# A minibinder for a DUF971 domain-containing protein

The target is a DUF971 domain-containing protein from Gammaproteobacteria.

Target sequence: MQPPRKLQNSRTTGQLVIQWAAGIEHKIAYRQLRSACRCASCRADQTRGKISLIPDDLYVVKINNLGQGLQLVFSDGHERGIFPWQYLHDIGEQCVGQ

Starting binder sequence: SRRMRRMVREILEPFEKGEYDEVIEVGVEKLSARNRRIMRRAMRISERGARGSRADRERAKRELRRIVNAL

The predicted pose of the binder on its target:
């Protein structure tokens, strides 16, 4: 998947805004990004049936551009979440109706 | 150039609106070496301002305006 054109990390609205090609824009809440994390720790929690308590004030502290996607560092200390561009686009498409 | 001015203006705009959002321009590898340096500087200013105090935010706004005006 092509990388987006621009990213905007908005703590005031609690979301990551992604501008893709052809004028497509997604606004993805931090909670949605945190819930969608596929790192080994998150997968282990799902297997154990652990209900993750995501703080209401969760935000993205740092965004690392990996070329093929993003590494997101969350304010709750979760830092191993890798989000490929296609995955971010899929998440954003799920959020359009919401 | 007009494109560079627009791109840096997009980084500045949240600070002008009082939103203080960090903006990351993703496709900077296609820019000349000089323009890549300018863009990386603008994004570093945005990151520091967005994470910082009110004084840091005001400084970031001023520095980004200077970059825009020089383009």
């Amino acid at each position: 998947m092509q990388p987006p054109r621009k990213l905007q990390n908005s703590r005031t609205t609690g979301q990551l805004v992604i501008q893709w090609a052809a004028g497509i824009e997604h606004k993805i809440a931090y909670r949605q990004l945190r819930s969608a994390c596929r790192c080994a720790s998150c997968r282990a929690d799902q297997t154990r049936g652990k209900i993750s308590l995501i703080p209401d004030d969760l935000y993205v502290v740092k965004i690392n551009n990996l070329g093929q996607g993003l590494q997101l560092v969350f304010s709750d200390g979760h830092e191993r979440g890798i989000f490929p561009w296609q995955y971010l686009h899929d998440i954003g498409e799920q959020c359009v109706g919401q | 150039s007009r494109r560079m001015r627009r791109m840096v203006r997009e980084i500045l705009e949240p600070f002008e609106k009082g939103e203080y959002d960090e903006v990351i321009e993703v496709g900077v590898e296609k820019l000349s070496a000089r323009n890549r340096r300018i863009m990386r500087r603008a994004m570093r200013i945005s990151e520091r301002g967005a994470r910082g105090s009110r004084a840091d935010r005001e400084r970031a706004k001023r520095e980004l305006r200077r970059i825009v005006n020089a383009l």

All structures and effects on binding described here are computed, not measured, and may be mistaken.

## The binder's strand and its neighbors

The first variant, R6→K / I24→F, scores below the starting design. In that design, R6 on the binder's first helix lies near the like-charged target R5, while I24 on its strand forms backbone hydrogen bonds with target L7 and packs against target L7 and I63. The variant cannot be placed on the target with confidence. Lysine retains the positive charge and phenylalanine may crowd the hydrophobic patch, but their effects cannot be separated.

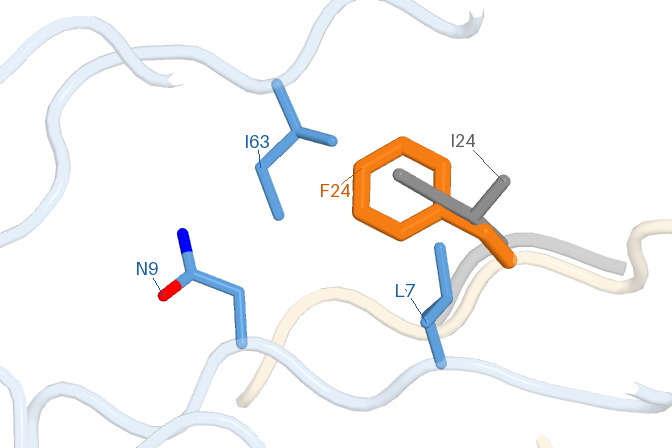
I24→F beside target L7, N9 and I63, with the old side chain in gray, the new one in orange and target residues in blue. Each close-up shows one of several predicted models, with close polar atoms joined by dashes; the text counts only contacts that most of the models share.

With G27→F, the binder is predicted to bind much more weakly. G27 lies in the loop just past the strand and makes no lasting contact with the target, yet replacing it leaves the binding mode uncertain. The loop may need glycine's backbone freedom, or there may be no room for a ring.

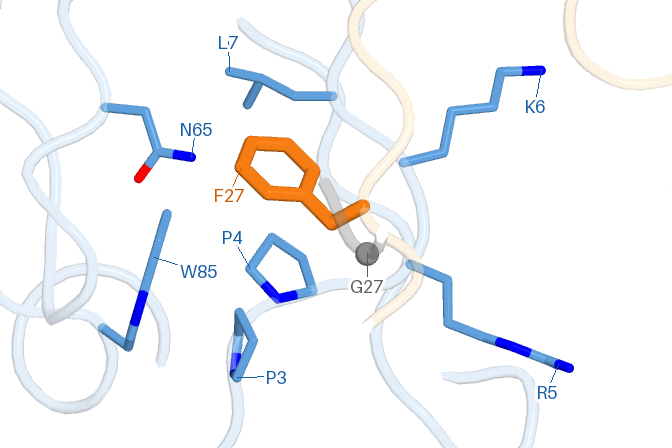
G27→F with target P3 through L7, N65 and W85.

E22→M / E47→P also scores far below the parent sequence. Binder E22 pairs through its backbone with target N9, and E47, on the second helix, only grazes target K62. No reliable complex emerges for the variant. Proline could disrupt the helix, although both substitutions also remove a negative charge and either might be responsible.

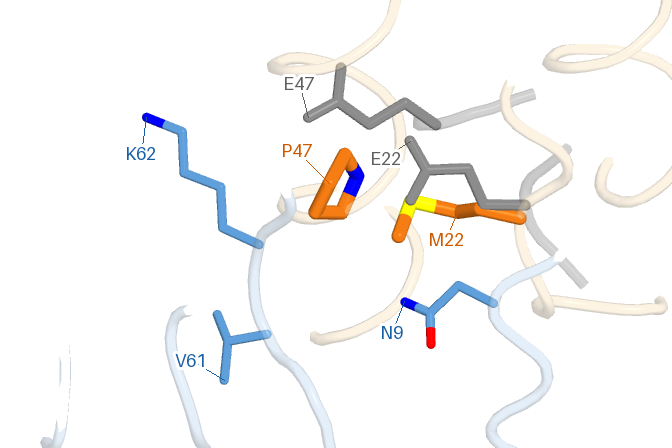
E22→M / E47→P with target N9, V61 and K62.

Much weaker binding is predicted for E22→Y / V26→D, which likewise lacks a dependable placement. Besides altering the binder's partner for target N9, it replaces a valine that packs against target P4, R5 and L7 and pairs with the R5 backbone. A carboxylate would be costly to bury against proline and leucine, though the tyrosine may contribute too.

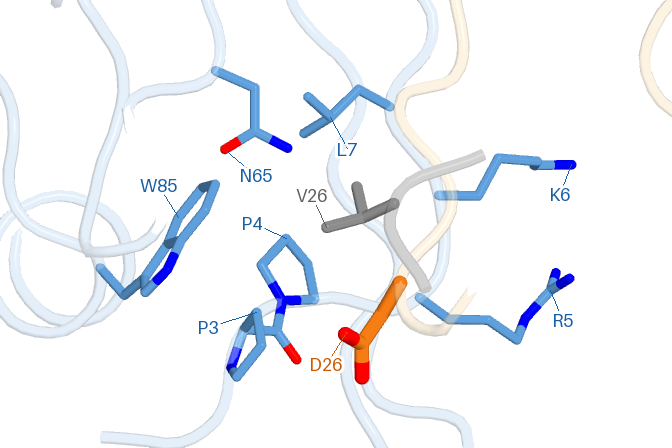
V26→D, laid onto the earlier design's pose, with target P3 through L7, N65 and W85.

The conservative substitution D21→E scores far below the parent sequence. At the start of the binder's strand, D21 hydrogen-bonds to target Q8 and S10 and rests against both. With glutamate, the position of the binder becomes uncertain. The charge is unchanged, so the extra methylene group may be more than this site can accommodate.

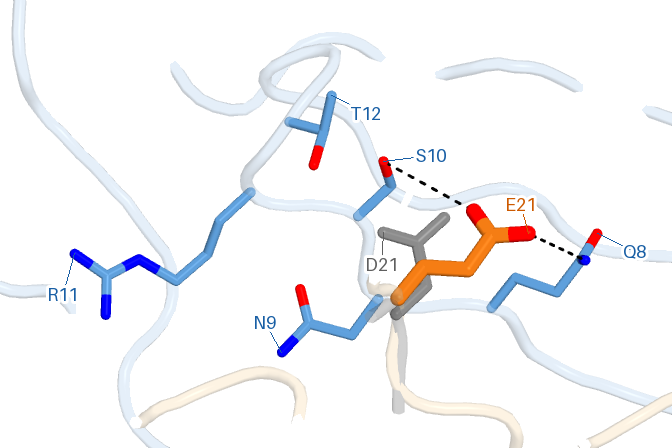
D21→E with target Q8 through T12.

The variant V23→T / I24→M is predicted to bind far more weakly. In the parent sequence, V23 lies against target K6 and Q8, and I24 against target L7 and I63; the variant yields no trustworthy arrangement. Threonine adds polarity, while methionine exchanges a β-branched side chain, well suited to a strand, for a flexible one. Either could loosen the packing.

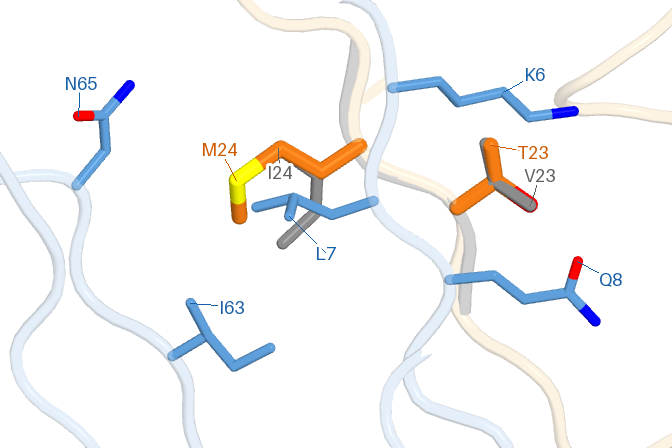
V23→T / I24→M with target K6, L7, Q8, I63 and N65.

E25→A drops the score far below that of the parent sequence and leaves no well-defined complex. Binder E25 packs against target K6. Alanine probably offers too little surface to the long hydrocarbon portion of that lysine, and it is also a poor strand former.

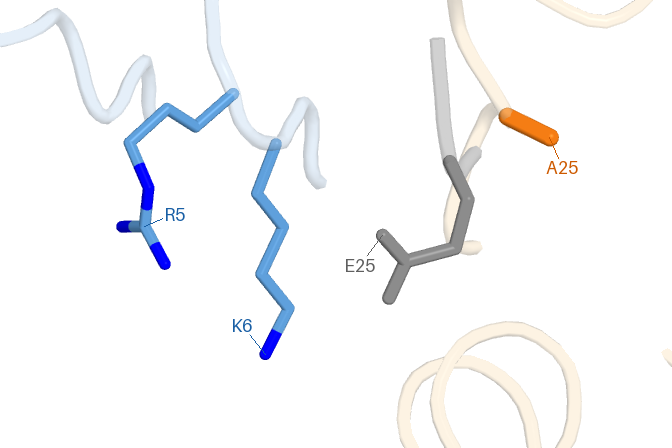
E25→A with target R5 and K6.

For V26→I, the prediction is tighter binding. Isoleucine keeps the valine's contacts, packing against target P4, R5 and L7 and hydrogen-bonding to the R5 backbone. Because the partners are the same, the gain plausibly comes from an extra carbon filling the site more completely while β-branching is preserved. This variant becomes the parent sequence.

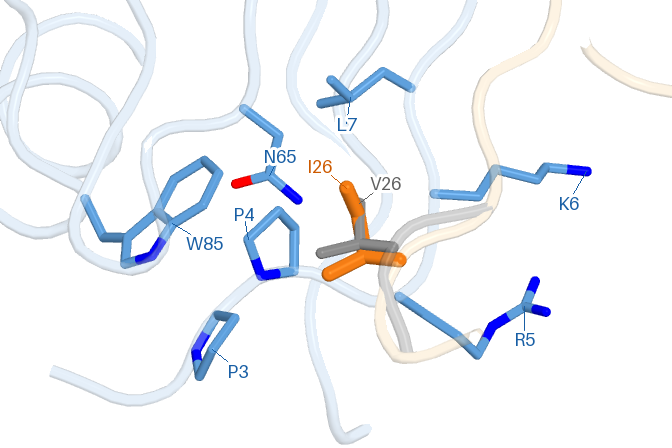
V26→I with target P3 through L7, N65 and W85.

## The helices and the paired strand

R40→Y, on the binder's second helix, scores above the parent sequence. Neither arginine nor tyrosine touches the target consistently, so the contacts do not explain the result. An effect on the binder's own fold or net charge is possible. Y40 is carried forward together with I26.

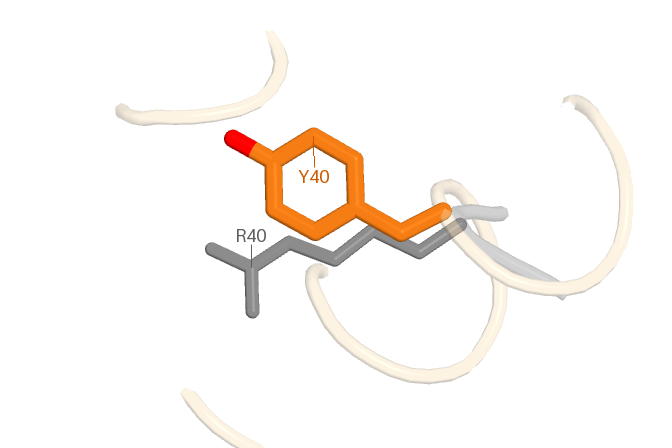
R40→Y, with no target residue near enough to be drawn.

Predicted binding becomes much weaker with E22→Q. The backbone pairing with target N9 survives, and binder D21 gains a hydrogen bond to target T12, but binder E10 loses its salt bridge to target R5. Since glutamine is nearly the same shape as glutamate, the result suggests that the negative charge at position 22 matters, perhaps in orienting the binder against this basic stretch of the target.

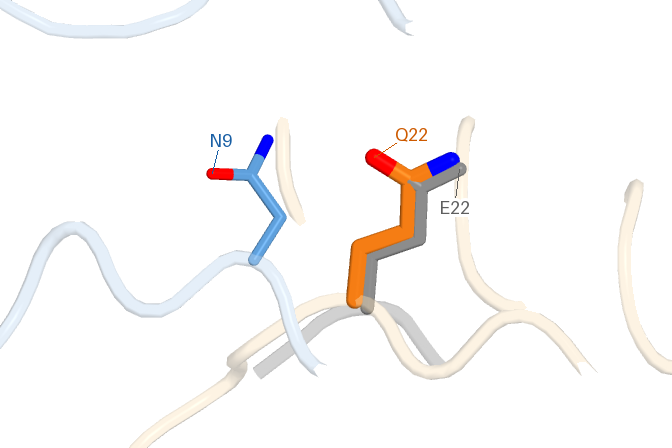
E22→Q beside target N9.

The pair E10→Q / E22→D scores far below the parent sequence, with no convincing placement. In the parent, E10 on the first helix forms salt bridges with target R5 and K6, which a neutral glutamine cannot do. Aspartate preserves the charge opposite target N9 but shortens its reach. How much each substitution costs is unresolved.

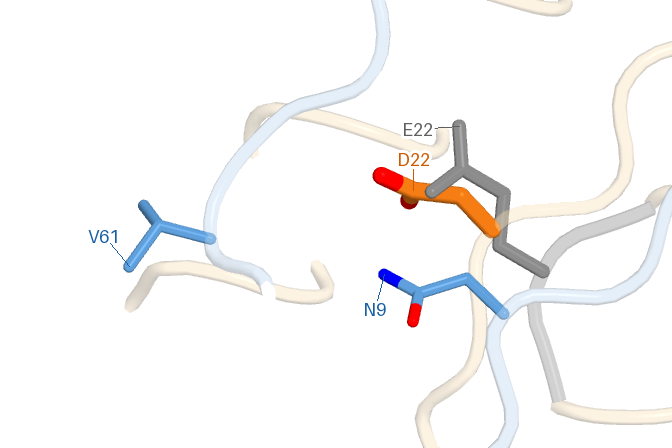
E22→D with target N9 and V61.

E47→L is predicted to bind more weakly. In the current parent sequence, E47 forms a salt bridge with target K62, whereas leucine has no persistent partner on the target. Binder E10 also loses its salt bridge to target K6. New packing of binder E22 on target N9 and binder V23 on target K6, and a hydrogen bond from binder R51 to the target V61 backbone, apparently fail to make up for the lost ion pairs.

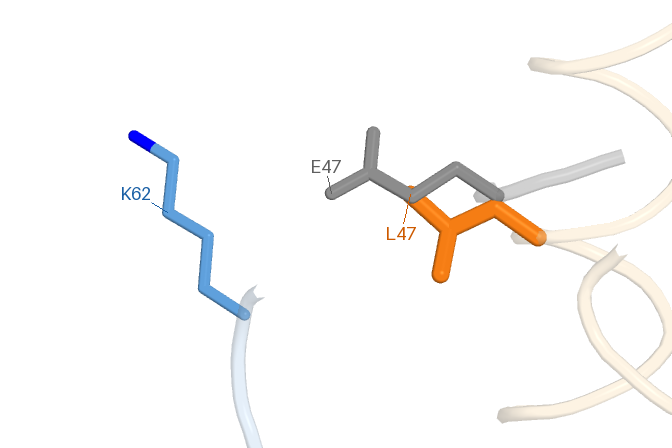
E47→L beside target K62.

At the same position, E47→I scores far below the parent sequence. The salt bridge to target K62 again disappears with nothing in its place. Binder V23 gains packing against target K6, but binder R6 now approaches the like-charged target R5. Both hydrophobic substitutions point to a preference for an acid here, and isoleucine's lower helix propensity may explain its larger penalty.

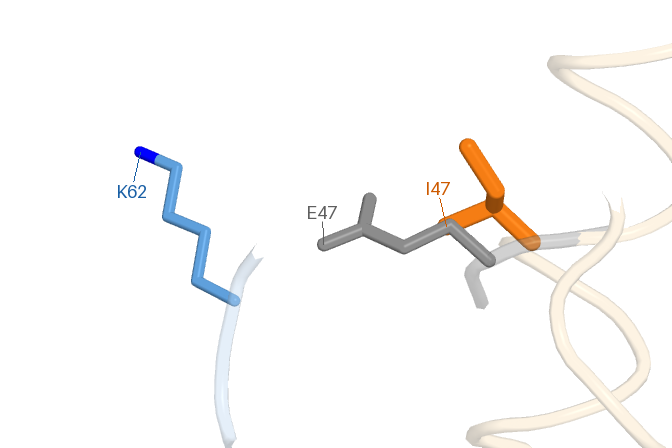
E47→I beside target K62.

The variant I26→S is expected to bind much more weakly, and its position on the target is unresolved. Serine could still supply backbone hydrogen bonds to target R5, but it lacks the nonpolar bulk that isoleucine presses against target P4, R5 and L7. Taken with the valine and aspartate variants, this suggests that position 26 depends on hydrophobic packing.

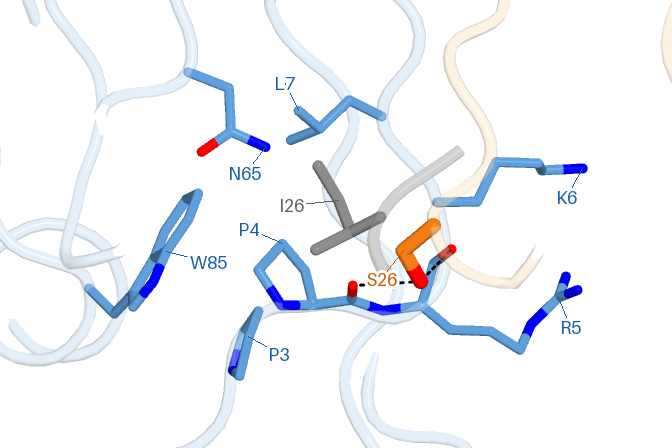
I26→S with target P3 through L7, N65 and W85.

Reversing a charge with E10→K sends the score far below that of the parent sequence. The glutamate's salt bridges to target R5 and K6 are no longer possible, and the variant has no reliable binding mode. A lysine facing those basic residues would probably turn attraction into repulsion.

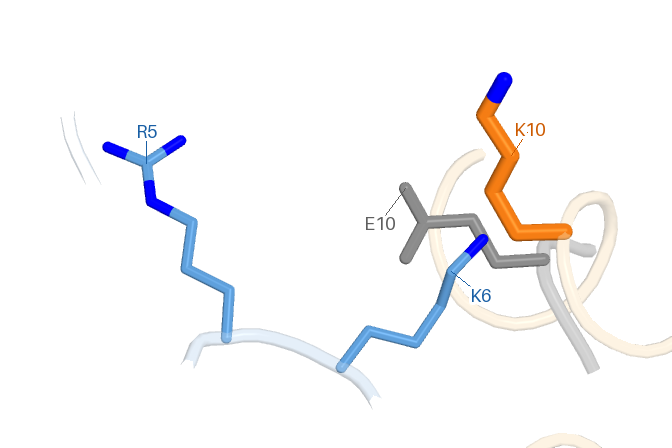
E10→K with target R5 and K6.

## Around target R11 and T12

R51→K scores about level with the parent sequence. On the binder's second helix, R51 sits near the like-charged target R11. Lysine instead hydrogen-bonds to the backbone of target V61, but comes close to target K62. One unfavorable neighbor thus seems to be exchanged for another, with little net effect, and R51 is retained.

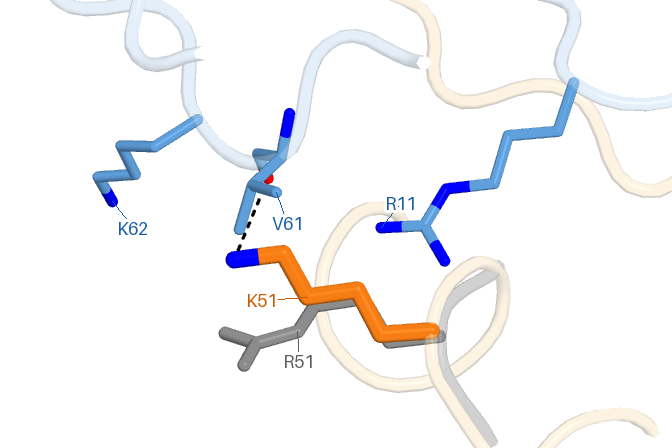
R51→K with target R11, V61 and K62.

D21→G is predicted to bind far more weakly. Aspartate hydrogen-bonds to target Q8 and S10 and packs along target Q8 through S10, whereas glycine merely brushes target N9 and R11. Binder P14 gains contact with target Q8, and binder Y20 packs and pairs with target R11. However, binder E10 and E47 lose their salt bridges to target K6 and K62, respectively, and binder I26 no longer packs against target L7. A flexible residue with no side chain at the start of the strand may unsettle the whole interface.

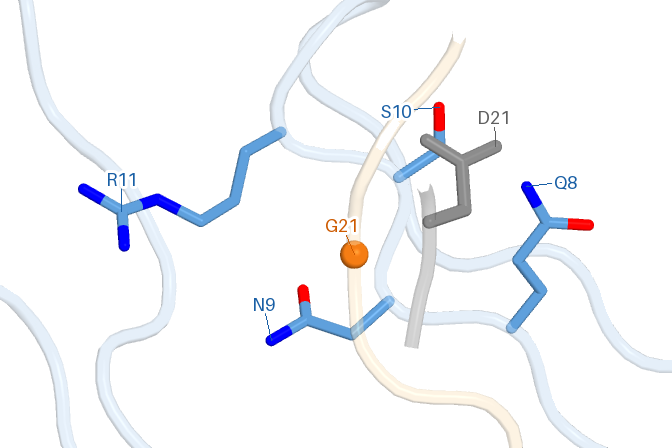
D21→G with target Q8 through R11.

The variant D21→A / E25→F scores above the parent sequence. Alanine gives up the aspartate's hydrogen bonds but still packs against target Q8 and S10. E25 makes only glancing contact with target R5 and K6 in this parent, whereas phenylalanine packs against K6, presumably along its hydrocarbon chain. The loop before the binder's strand also engages: E19 rests against target T12, and the Y20 backbone hydrogen-bonds to target R11 and T12.

Neither substitution is tested alone, so the gain belongs to the pair. It does indicate that the hydrogen bonds of D21 and the charge of E25 are dispensable in this combination. Both substitutions enter the parent sequence.

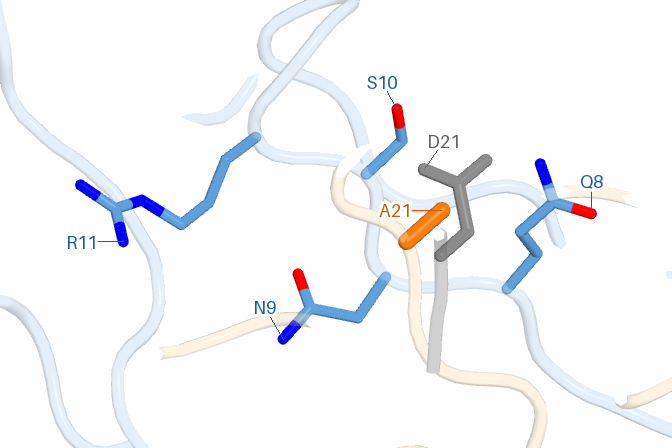
D21→A with target Q8 through R11.

Predicted binding is essentially unchanged by E19→K. This loop residue shifts its packing from target T12 to T13. Binder Y20 trades its backbone hydrogen bonds with target R11 and T12 for one with target S10, and binder V23 moves from target Q8 to K6. The loop appears able to accommodate either charge by rearranging, and E19 stays.

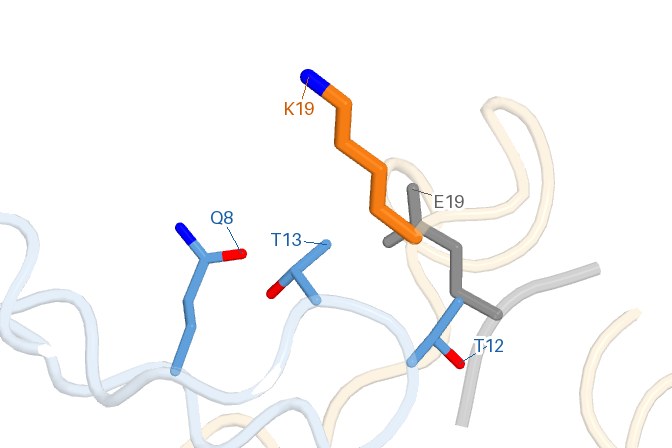
E19→K with target Q8, T12 and T13.

## The complete interface

The best design overall carries D21→A / E25→F / V26→I / R40→Y. It scores far above the starting design, and its interface is modelled with confidence.

Final binder sequence: SRRMRRMVREILEPFEKGEYAEVIFIGVEKLSARNRRIMYRAMRISERGARGSRADRERAKRELRRIVNAL

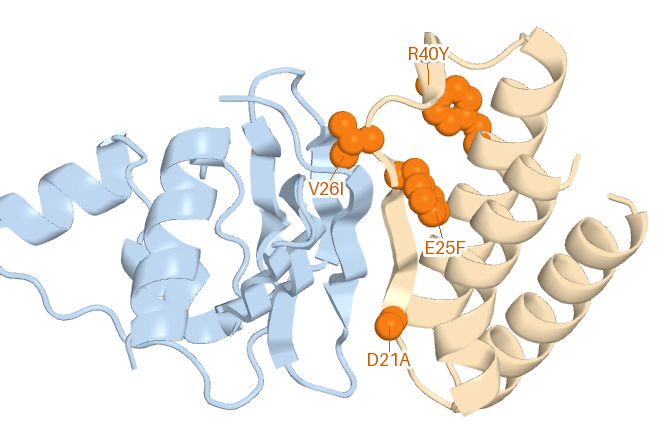
The final complex, with the target in pale blue, the binder in pale orange and the side chains that differ from the start as orange spheres.

The predictions favor a binder that lays a strand alongside the target's N-terminal strand. The backbones of binder positions 26, 24 and 22 pair with target R5, L7 and N9, and binder Y20 extends the pairing to target R11. Branched hydrophobic side chains suit the packing sites: isoleucine at 26 against target P4 and L7, and isoleucine at 24 against target L7 and I63, although position 24 is never varied alone. Valine at 23 covers target Q8. A small side chain at 21, against target Q8 and S10, is favored in combination with an aromatic one at 25, against target K6.

Around this strand, the predictions favor glutamate at binder position 10 for target R5 and K6, at 47 for target K62, and at 22 beside target N9. Tyrosine at 40 helps without a steady target contact, while positions 19 and 51 tolerate lysine. They disfavor removing or reversing those three negative charges, a small polar residue at 26, alanine at 25, glycine or glutamate at 21, and a bulky ring in place of the glycine at 27.